# Which side chains suit an antibody against IF-1?

The target is translation initiation factor IF-1, a small protein that helps start protein synthesis.

Target sequence: MNAFTAEGTVTDCLRSATFRVELTNGHTVLAHLSGRVRKNYIKVMLGDRVQVELSPYDLTKGRITYRFRT

The site spans strands carrying His27, His32 and Lys61, and a loop containing Tyr57, Asp58 and Leu59. The binder is an antibody Fv, numbered sequentially along each chain.

Starting design: VH: EVQLVESGGGLVQPGGSLRLSCAASGFTVSDYLMNWVRQAPGKGLEWVGQIKPKWLSSTTHYAESVKGRFTISRDDSKNSLYLQMNSLKTEDTAVYYCARHAVDKDYDYYYWGQGTTVTVSS VL: DIVMTQTPLSLSVTPGQPASISCKSSQSLDDDGVFTFLNWVLQKPGQSPQRLIYEASIRDSGVPDRFSGSGSGTDFTLKISRVEAEDVGVYYCMQLYEPITFGQGTKLEIK

This is the structural model for those sequences.
């Protein structure tokens, strides 16, 4: 498992369950919900802290894999 | 403004070594995903490898054709990217480009250098 | 490695006429049907490559609207509605889902 995981805050909720996420280093990525997050009915909202698994060959894209509860 | 300038190309014999440099200006190179891409004479583009930004631990990945022979590194103090090429083969003859991958803010993905030419022949 | 196959490898087009380039990948480039990891890149004569299209269909900044991309999964198309003299060069499709690979290139010429 490569270290392509980062933390961020949801700054915009977009169409088709996609989200703009500002990573802790200030970079912004587009992310969608991972299959596991969707299957567990986890709602992701503006301002949520999330864990994002980044695409290894296009770091502007990722999957939200976890929502932190504060 | 973002600029990338490659250098260090030249003529080298098979089995030799060469180090290419890519000087970056207009951005901090360690914050971005950086790639090397090459183009053999009269041929198409071929990805060589990449180095992740420092915030992703600067990990590297390589095309199978160069794995074990080429090494990508970065010198943050000089804002520069390097490609160390060892055990060179004639099929490594190409123009080598460094490229900055994606800025997050809506779609300004590619800055490429002008390229530097490597010729491997006996 | 994901193999990218372009057709045709060469095009000669009368100015003002349309052009179409096909790109097929050996496996899907979609991420859960949301993101498509396919770019189109143009290398004009004597120049470094430049990106035209990303996510299969989104034009990069400054790219004329006569360029359009479409497709998903494994089948992708780049279209130029009316070819101009400045459009000459070699067009590559490029995948970023796995270790990066390019199609063979399609050389566009004006006849």
């Amino acid at each position: 498992m490569n270290a392509f995981t980062a933390e961020g805050t949801v700054t915009d909720c977009l169409r088709s369950a996609t989200f703009r996420v500002e990573l802790t280093n200030g970079h912004t990525v587009l992310a969608h919900l991972s299959g596991r997050v969707r299957k567990n009915y986890i709602k992701v909202m503006l301002g949520d802290r999330v864990q994002v698994e980044l695409s290894p060959y296009d770091l502007t894209k990722g999957r939200i894999t976890y929502r932190f509860r504060t | 403004e973002v600029q990338l300038v490659e250098s260090g190309g030249g003529l080298v014999q098979p089995g030799g070594s060469l180090r290419l440099s890519c000087a970056a200006s207009g951005f901090t190179v360690s914050d971005y995903l950086m790639n090397w891409v090459r183009q053999a004479p009269g041929k198409g583009l071929e990805w060589v490898g990449q180095i992740k930004p420092k915030w992703l631990s600067s990990t590297t990945h390589y095309a199978e054709s160069v794995k074990g022979r080429f090494t990508i590194s970065r010198d943050d103090s000089k804002n520069s990217l390097y490609l160390q090429m060892n055990s060179l083969k004639t099929e490594d003859t190409a123009v080598y480009y460094c490229a900055r991958h994606a800025v997050d803010k809506d779609y300004d993905y590619y800055y490429w250098g002008q390229g530097t030419t490597v010729t491997v022949s006996s | 490695d994901i193999v990218m196959t372009q057709t045709p490898l060469s095009l000669s087009v009368t100015p003002g006429q349309p052009a179409s380039i096909s790109c097929k990948s050996s496996q899907s480039l979609d991420d859960d049907g949301v993101f498509t990891f396919l770019n189109w890149v143009l290398q004009k004569p004597g120049q470094s490559p430049q990106r035209l299209i990303y996510e299969a269909s989104i034009r990069d900044s400054g790219v004329p609207d006569r360029f359009s991309g479409s497709g998903s999964g494994t089948d992708f198309t780049l279209k130029i509605s009316r070819v101009e003299a400045e459009d000459v060069g070699v067009y590559y499709c490029m995948q970023l889902y796995e270790p990066i690979t390019f199609g063979q290139g399609t050389k566009l010429e004006i006849k």

All structures and binding outcomes here come from computation, not measurement.

## Mutant 1

Heavy-chain Leu33 touches target Leu59, and light-chain Leu96 touches target Tyr57 and Asp58. Is heavy-chain p.Leu33Met + light-chain p.Leu96Lys predicted to bind more or less avidly than the start?

About equally, so neither swap stays. Met33 also reaches target Tyr57 and Lys96 adds a salt bridge to target Asp58, but heavy-chain Lys52 stops packing against target Pro56. Gains and losses may cancel.

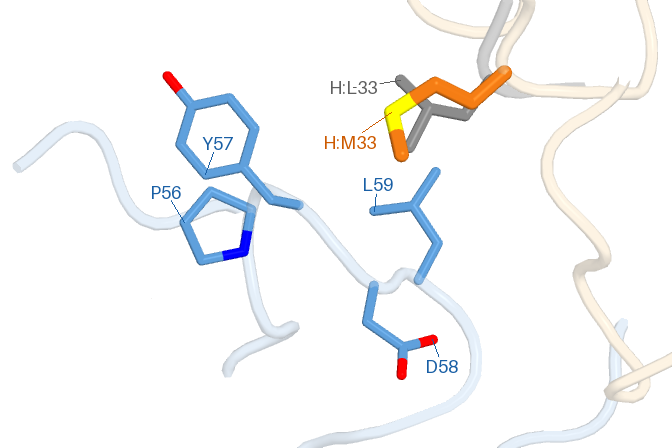
Heavy-chain p.Leu33Met (old side chain gray, new orange) beside target Tyr57 and Leu59 (blue). Each close-up shows one of several predicted models, with close polar atoms joined by dashes; only those that persist from model to model count as bonds in the text.

## Mutant 2

Heavy-chain Trp55 lies against target Leu23, Asn25, His27 and Leu54, and light-chain Leu96 against target Tyr57 and Asp58. How does heavy-chain p.Trp55Thr + light-chain p.Leu96Ile rate?

Very harmful to predicted binding, so the start is retained. No reliable complex emerges. Threonine probably cannot cover the patch that tryptophan spans, though neither swap is tested alone.

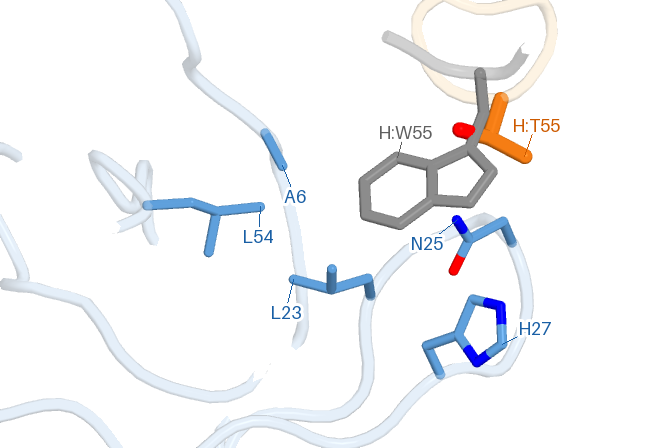
Heavy-chain p.Trp55Thr with target Leu23, Asn25, His27 and Leu54.

## Mutant 3

Light-chain Asp32, in CDR-L1, rests against target His32. What is p.Asp32Glu likely to do to binding?

Enhance it, the prediction says, making this the best design so far. Glu32 keeps that contact and hydrogen-bonds to the backbone of target Gly35. Its extra methylene probably brings the same charge within reach of a new partner.

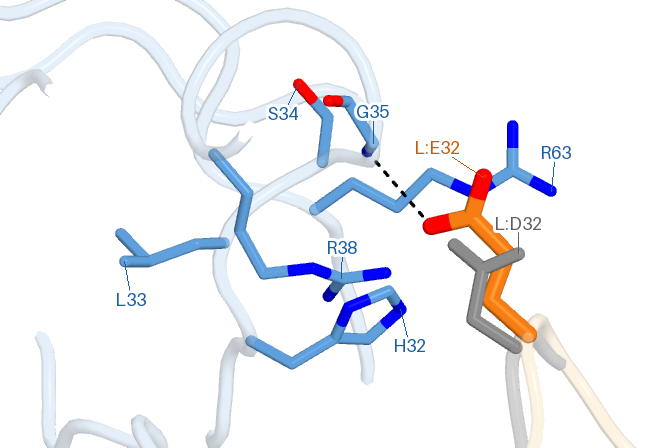
Light-chain p.Asp32Glu with target His32, Ser34 and Gly35.

## Mutant 4

Heavy-chain Leu33 and Leu56 both touch target Leu59, and Leu56 also meets target Phe4. Would p.Leu33Arg + p.Leu56Tyr bind more or less avidly than the best design so far?

Far less avidly, as modelled, and the pair is dropped. The antibody cannot be placed with confidence. Added charge, added bulk or both may disrupt this hydrophobic patch.

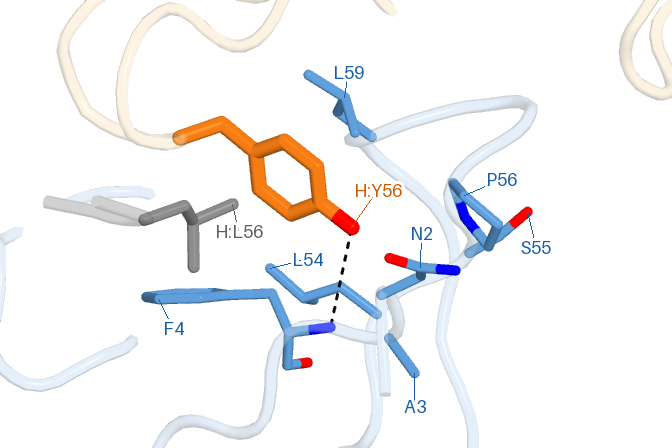
Heavy-chain p.Leu56Tyr with target Phe4, Leu54 and Leu59.

## Mutant 5

Heavy-chain Val103, in CDR-H3, sits against target His27 and Leu59. How does p.Val103Gln rate for predicted binding?

Neutral, most likely, so valine stays. Gln103 only grazes target His27, Thr28, Leu59 and Thr60, suggesting that valine's packing is dispensable.

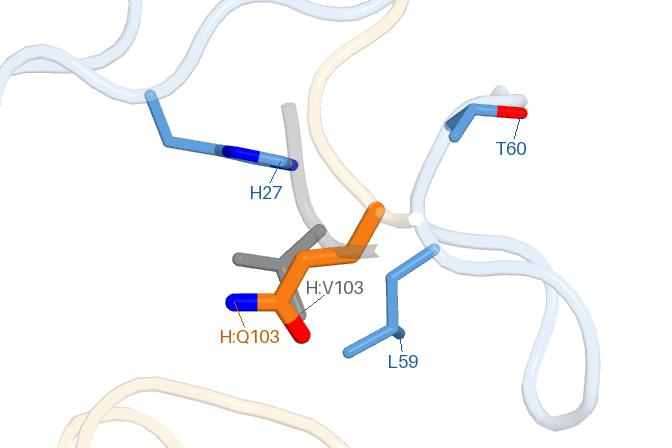
Heavy-chain p.Val103Gln with target His27, Leu59 and Thr60.

## Mutant 6

Light-chain Asp31 hydrogen-bonds to target His32 and forms a salt bridge with target Arg63, while light-chain Glu32 contacts target His32 and Gly35. What should p.Asp31Ile + p.Glu32Pro do to binding?

The pair is expected to diminish it and is not kept. Ile31 merely leans on target His32, Pro32 has no lasting contact, and heavy-chain His101 leaves target Asp58. Losing the polar links probably accounts for the decline.

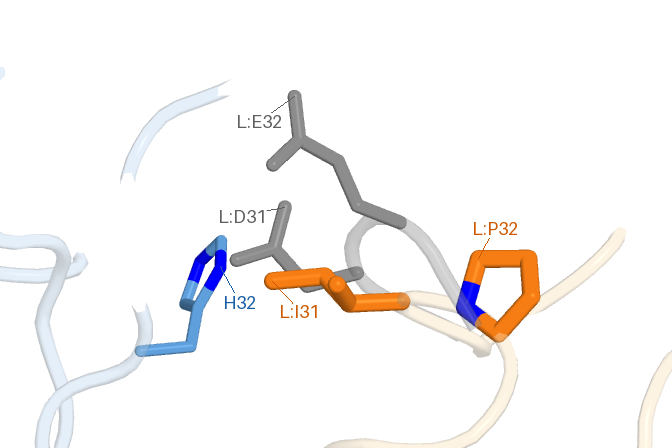
Light-chain p.Asp31Ile + p.Glu32Pro near target His32, with the old binder overlaid on the new pose.

## Mutant 7

Heavy-chain Leu33, in CDR-H1, contacts target Leu59. Does p.Leu33Phe make predicted binding more or less avid?

Much less avid, so leucine remains. The complex has no dependable arrangement. Since flexible methionine is tolerated in mutant 1, the rigid ring probably fits poorly despite being hydrophobic.

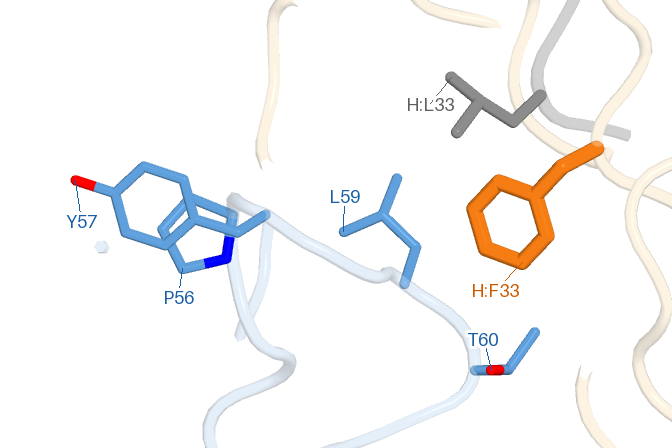
Heavy-chain p.Leu33Phe with target Tyr57 and Leu59.

## Mutant 8

Heavy-chain Val103 touches target His27 and Leu59, and light-chain Phe37 lies against target Ser55, Asp58 and Lys61. What is the verdict on heavy-chain p.Val103Gln + light-chain p.Phe37Met?

Very harmful to computed binding, and both swaps are discarded. No trustworthy pose appears. Gln103 alone is neutral, which points to the loss of the aromatic ring, alone or in combination.

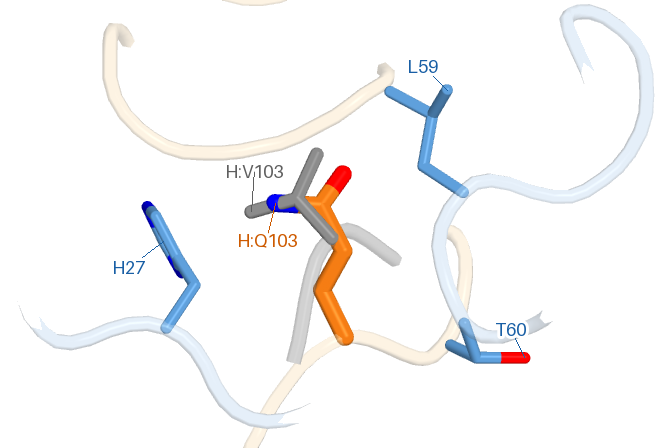
Heavy-chain p.Val103Gln beside target His27, Leu59 and Thr60.

## Mutant 9

Light-chain Phe35 covers target Leu30, Ala31, His32 and Lys61, while light-chain Glu98 just brushes target Tyr57. What is p.Phe35Ile + p.Glu98Tyr likely to do?

Sharply diminish predicted binding, so neither swap is kept. The antibody's placement becomes uncertain. Losing phenylalanine's broad face is a plausible cause, although the new tyrosine could also interfere.

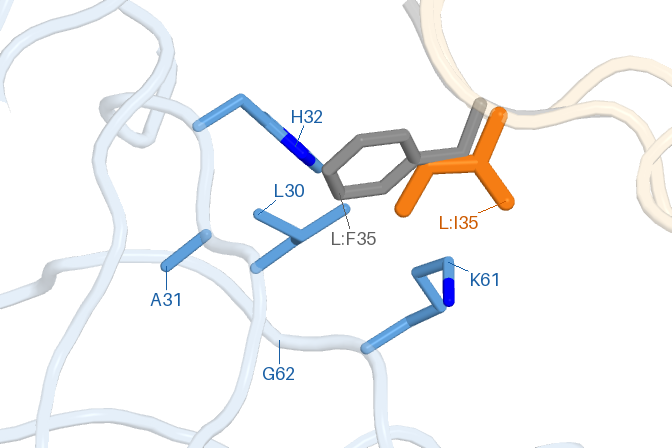
Light-chain p.Phe35Ile with target Leu30, Ala31, His32 and Lys61.

## Mutant 10

Heavy-chain Asp106 forms a salt bridge with target Arg20. Is p.Asp106Ser expected to bind more or less avidly?

About equally, and aspartate stays. Ser106 gives up the bridge and only skims target Leu30, Thr60 and Lys61. The charge pair probably adds little, as is common where water competes for both partners.

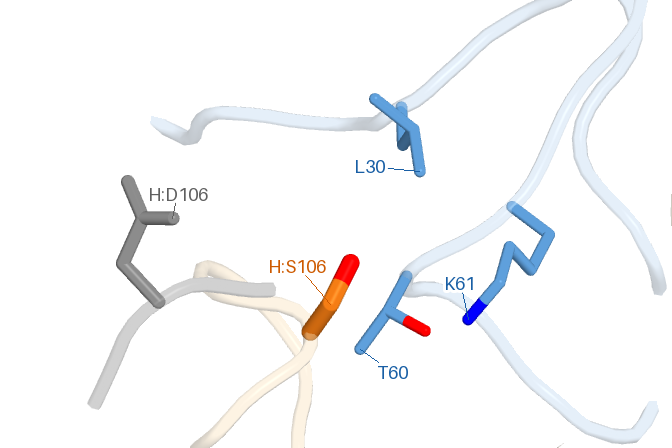
Heavy-chain p.Asp106Ser near target Leu30, Thr60 and Lys61, with the old binder overlaid on the new pose.

## Mutant 11

Heavy-chain Val103 meets target His27 and Leu59, and light-chain Ile100 meets target Tyr57. How does heavy-chain p.Val103Gln + light-chain p.Ile100Pro rate?

Beneficial to modelled binding, and both swaps carry forward. Gln103 hydrogen-bonds to target His27, and heavy-chain Lys105 gains a backbone hydrogen bond to target Thr28. Pro100 still touches target Tyr57, though heavy-chain Trp47 no longer does. Since Gln103 alone is neutral, proline may help by stiffening CDR-L3, or the swaps may cooperate.

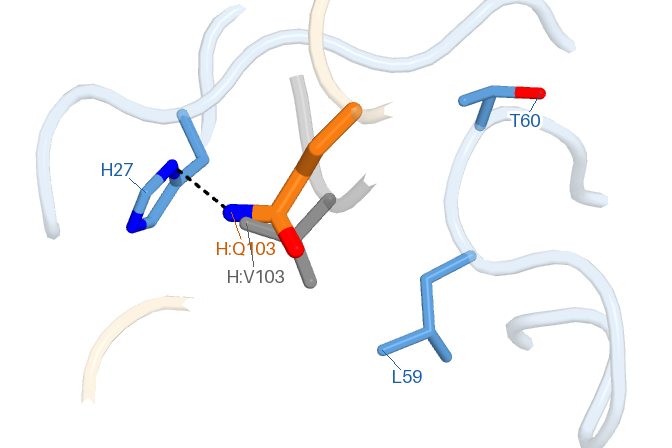
Heavy-chain p.Val103Gln near target His27, Leu59 and Thr60.

## Mutant 12

Light-chain Val34 contacts target His32, and light-chain Glu98 grazes target Tyr57. What might p.Val34His + p.Glu98Leu do to predicted binding?

Likely nothing, so the best design so far stands. Both replacements keep the old contacts, suggesting tolerant positions. Heavy-chain Trp47 and light-chain Leu96 regain target Tyr57, and light-chain Asp31 adds a backbone hydrogen bond to target His32, without evident benefit.

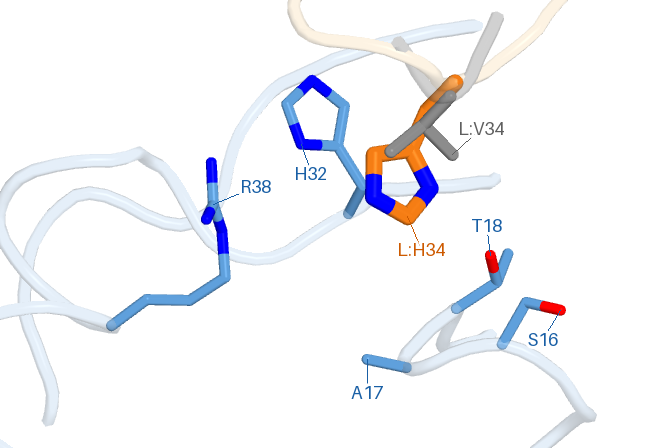
Light-chain p.Val34His with target Thr18, His32 and Arg38.

## Mutant 13

Light-chain Asp30 has no consistent target contact, and light-chain Leu96 touches target Asp58. Would p.Asp30Glu + p.Leu96Glu bind more or less avidly?

More avidly, by prediction, and both swaps are kept. Their own contacts do not explain it: Glu30 finds no steady partner, and Glu96 sits near the like charge of target Asp58. The gain may be indirect, as heavy-chain Trp47 regains target Tyr57 and heavy-chain His101 hydrogen-bonds to that tyrosine's backbone. Heavy-chain Lys105 trades its hydrogen bond to target Thr28 for packing.

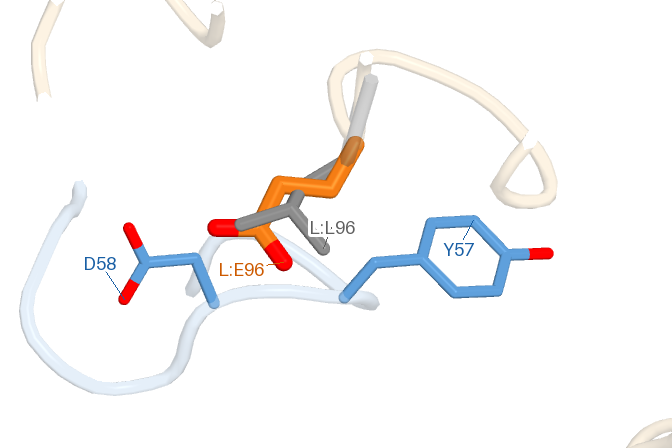
Light-chain p.Leu96Glu with target Tyr57 and Asp58.

## Mutant 14

Light-chain Asp31 lies against target His32 and Arg63, with a hydrogen bond to the first and a salt bridge to the second. How does p.Asp31Gln rate?

Roughly neutral for predicted binding, so aspartate remains. Gln31 keeps target His32 but loses target Arg63, and light-chain Glu55 stops packing against target Lys61. The hydrogen bond may matter more here than the charge.

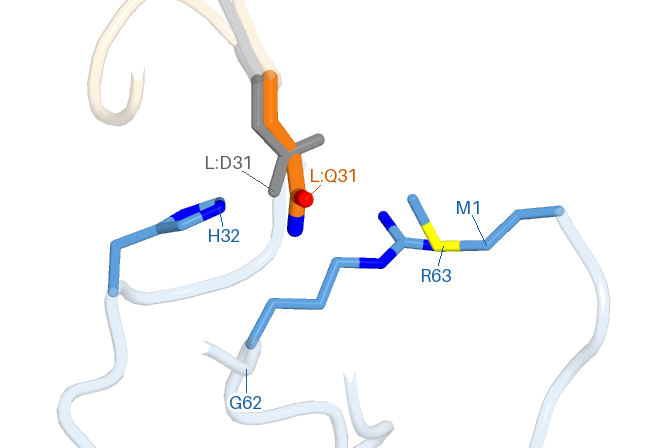
Light-chain p.Asp31Gln with target His32 and Arg63.

## Mutant 15

Heavy-chain Trp55 covers target Leu23, Asn25, His27 and Leu54, hydrogen-bonding to the histidine, while light-chain Pro100 touches target Tyr57. What should heavy-chain p.Trp55Ser + light-chain p.Pro100Ala do?

Greatly diminish computed binding, so the pair is rejected. No convincing complex forms. As in mutant 2, shrinking the tryptophan is the likelier cause, but a second swap again prevents certainty.

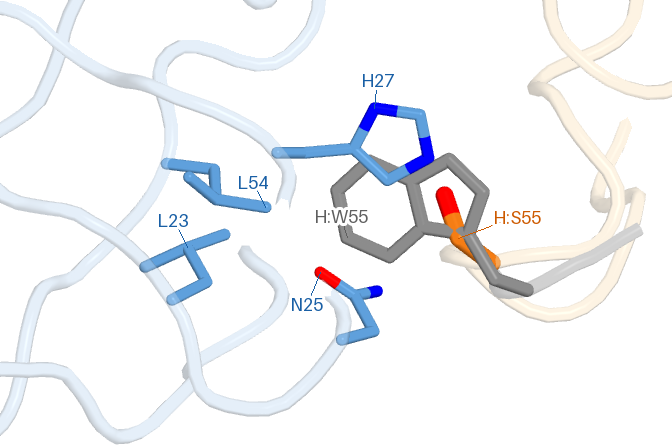
Heavy-chain p.Trp55Ser, overlaid on the earlier design's pose, with target Leu23, Asn25, His27 and Leu54.

## Mutant 16

Heavy-chain Lys52, in CDR-H2, rests on target Phe4 and Pro56 and hydrogen-bonds to the proline's backbone. Is p.Lys52Trp predicted to bind more or less avidly?

About equally, so lysine stays. Trp52 reproduces those contacts, probably because it too combines a nonpolar surface with a hydrogen-bond donor. Heavy-chain Gln50 gains a hydrogen bond to the backbone of target Pro56, while heavy-chain Thr59 loses target Phe4.

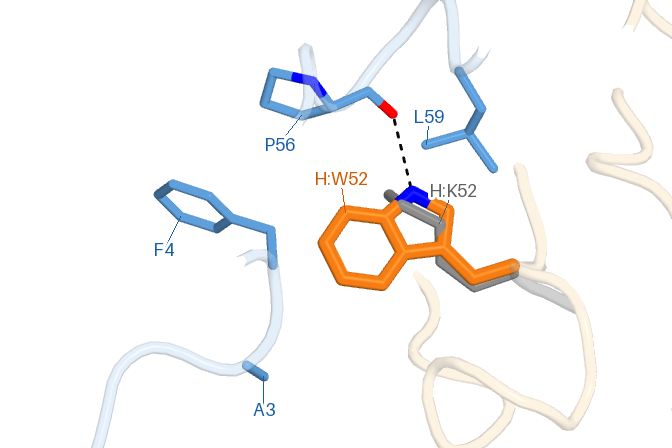
Heavy-chain p.Lys52Trp with target Phe4 and Pro56.

## Which design is best overall?

Mutant 13, whose predicted binding is far better than the start's, with a confidently modelled interface. It carries heavy-chain p.Val103Gln and light-chain p.Asp30Glu + p.Asp32Glu + p.Leu96Glu + p.Ile100Pro.

Final design: VH: EVQLVESGGGLVQPGGSLRLSCAASGFTVSDYLMNWVRQAPGKGLEWVGQIKPKWLSSTTHYAESVKGRFTISRDDSKNSLYLQMNSLKTEDTAVYYCARHAQDKDYDYYYWGQGTTVTVSS VL: DIVMTQTPLSLSVTPGQPASISCKSSQSLEDEGVFTFLNWVLQKPGQSPQRLIYEASIRDSGVPDRFSGSGSGTDFTLKISRVEAEDVGVYYCMQEYEPPTFGQGTKLEIK

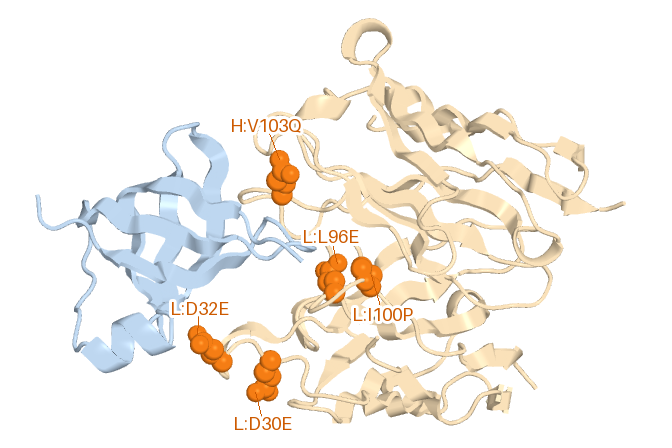
The final complex, with the target pale blue, the binder pale orange and side chains that differ from the start as orange spheres.

## What does this target want from a binder?

The predictions favor broad aromatic faces: heavy-chain Trp55 by target His27, and light-chain Phe35 and Phe37 around target Lys61, although that evidence comes from paired swaps. Beside target Leu59, they favor leucine at heavy-chain 33 and 56, with methionine apparently acceptable at 33.

Around target His32, they favor a hydrogen-bonding side chain at light-chain 31 and glutamate's reach at light-chain 32. Heavy-chain Gln103 with light-chain Pro100 is favored as a pair, as is light-chain Glu30 with Glu96.

The predictions argue against replacing the aromatics with smaller side chains, putting a ring or possibly a charge at heavy-chain 33, and making light-chain 31 and 32 both nonpolar. Individual salt bridges appear to matter less than close packing and well-placed hydrogen bonds.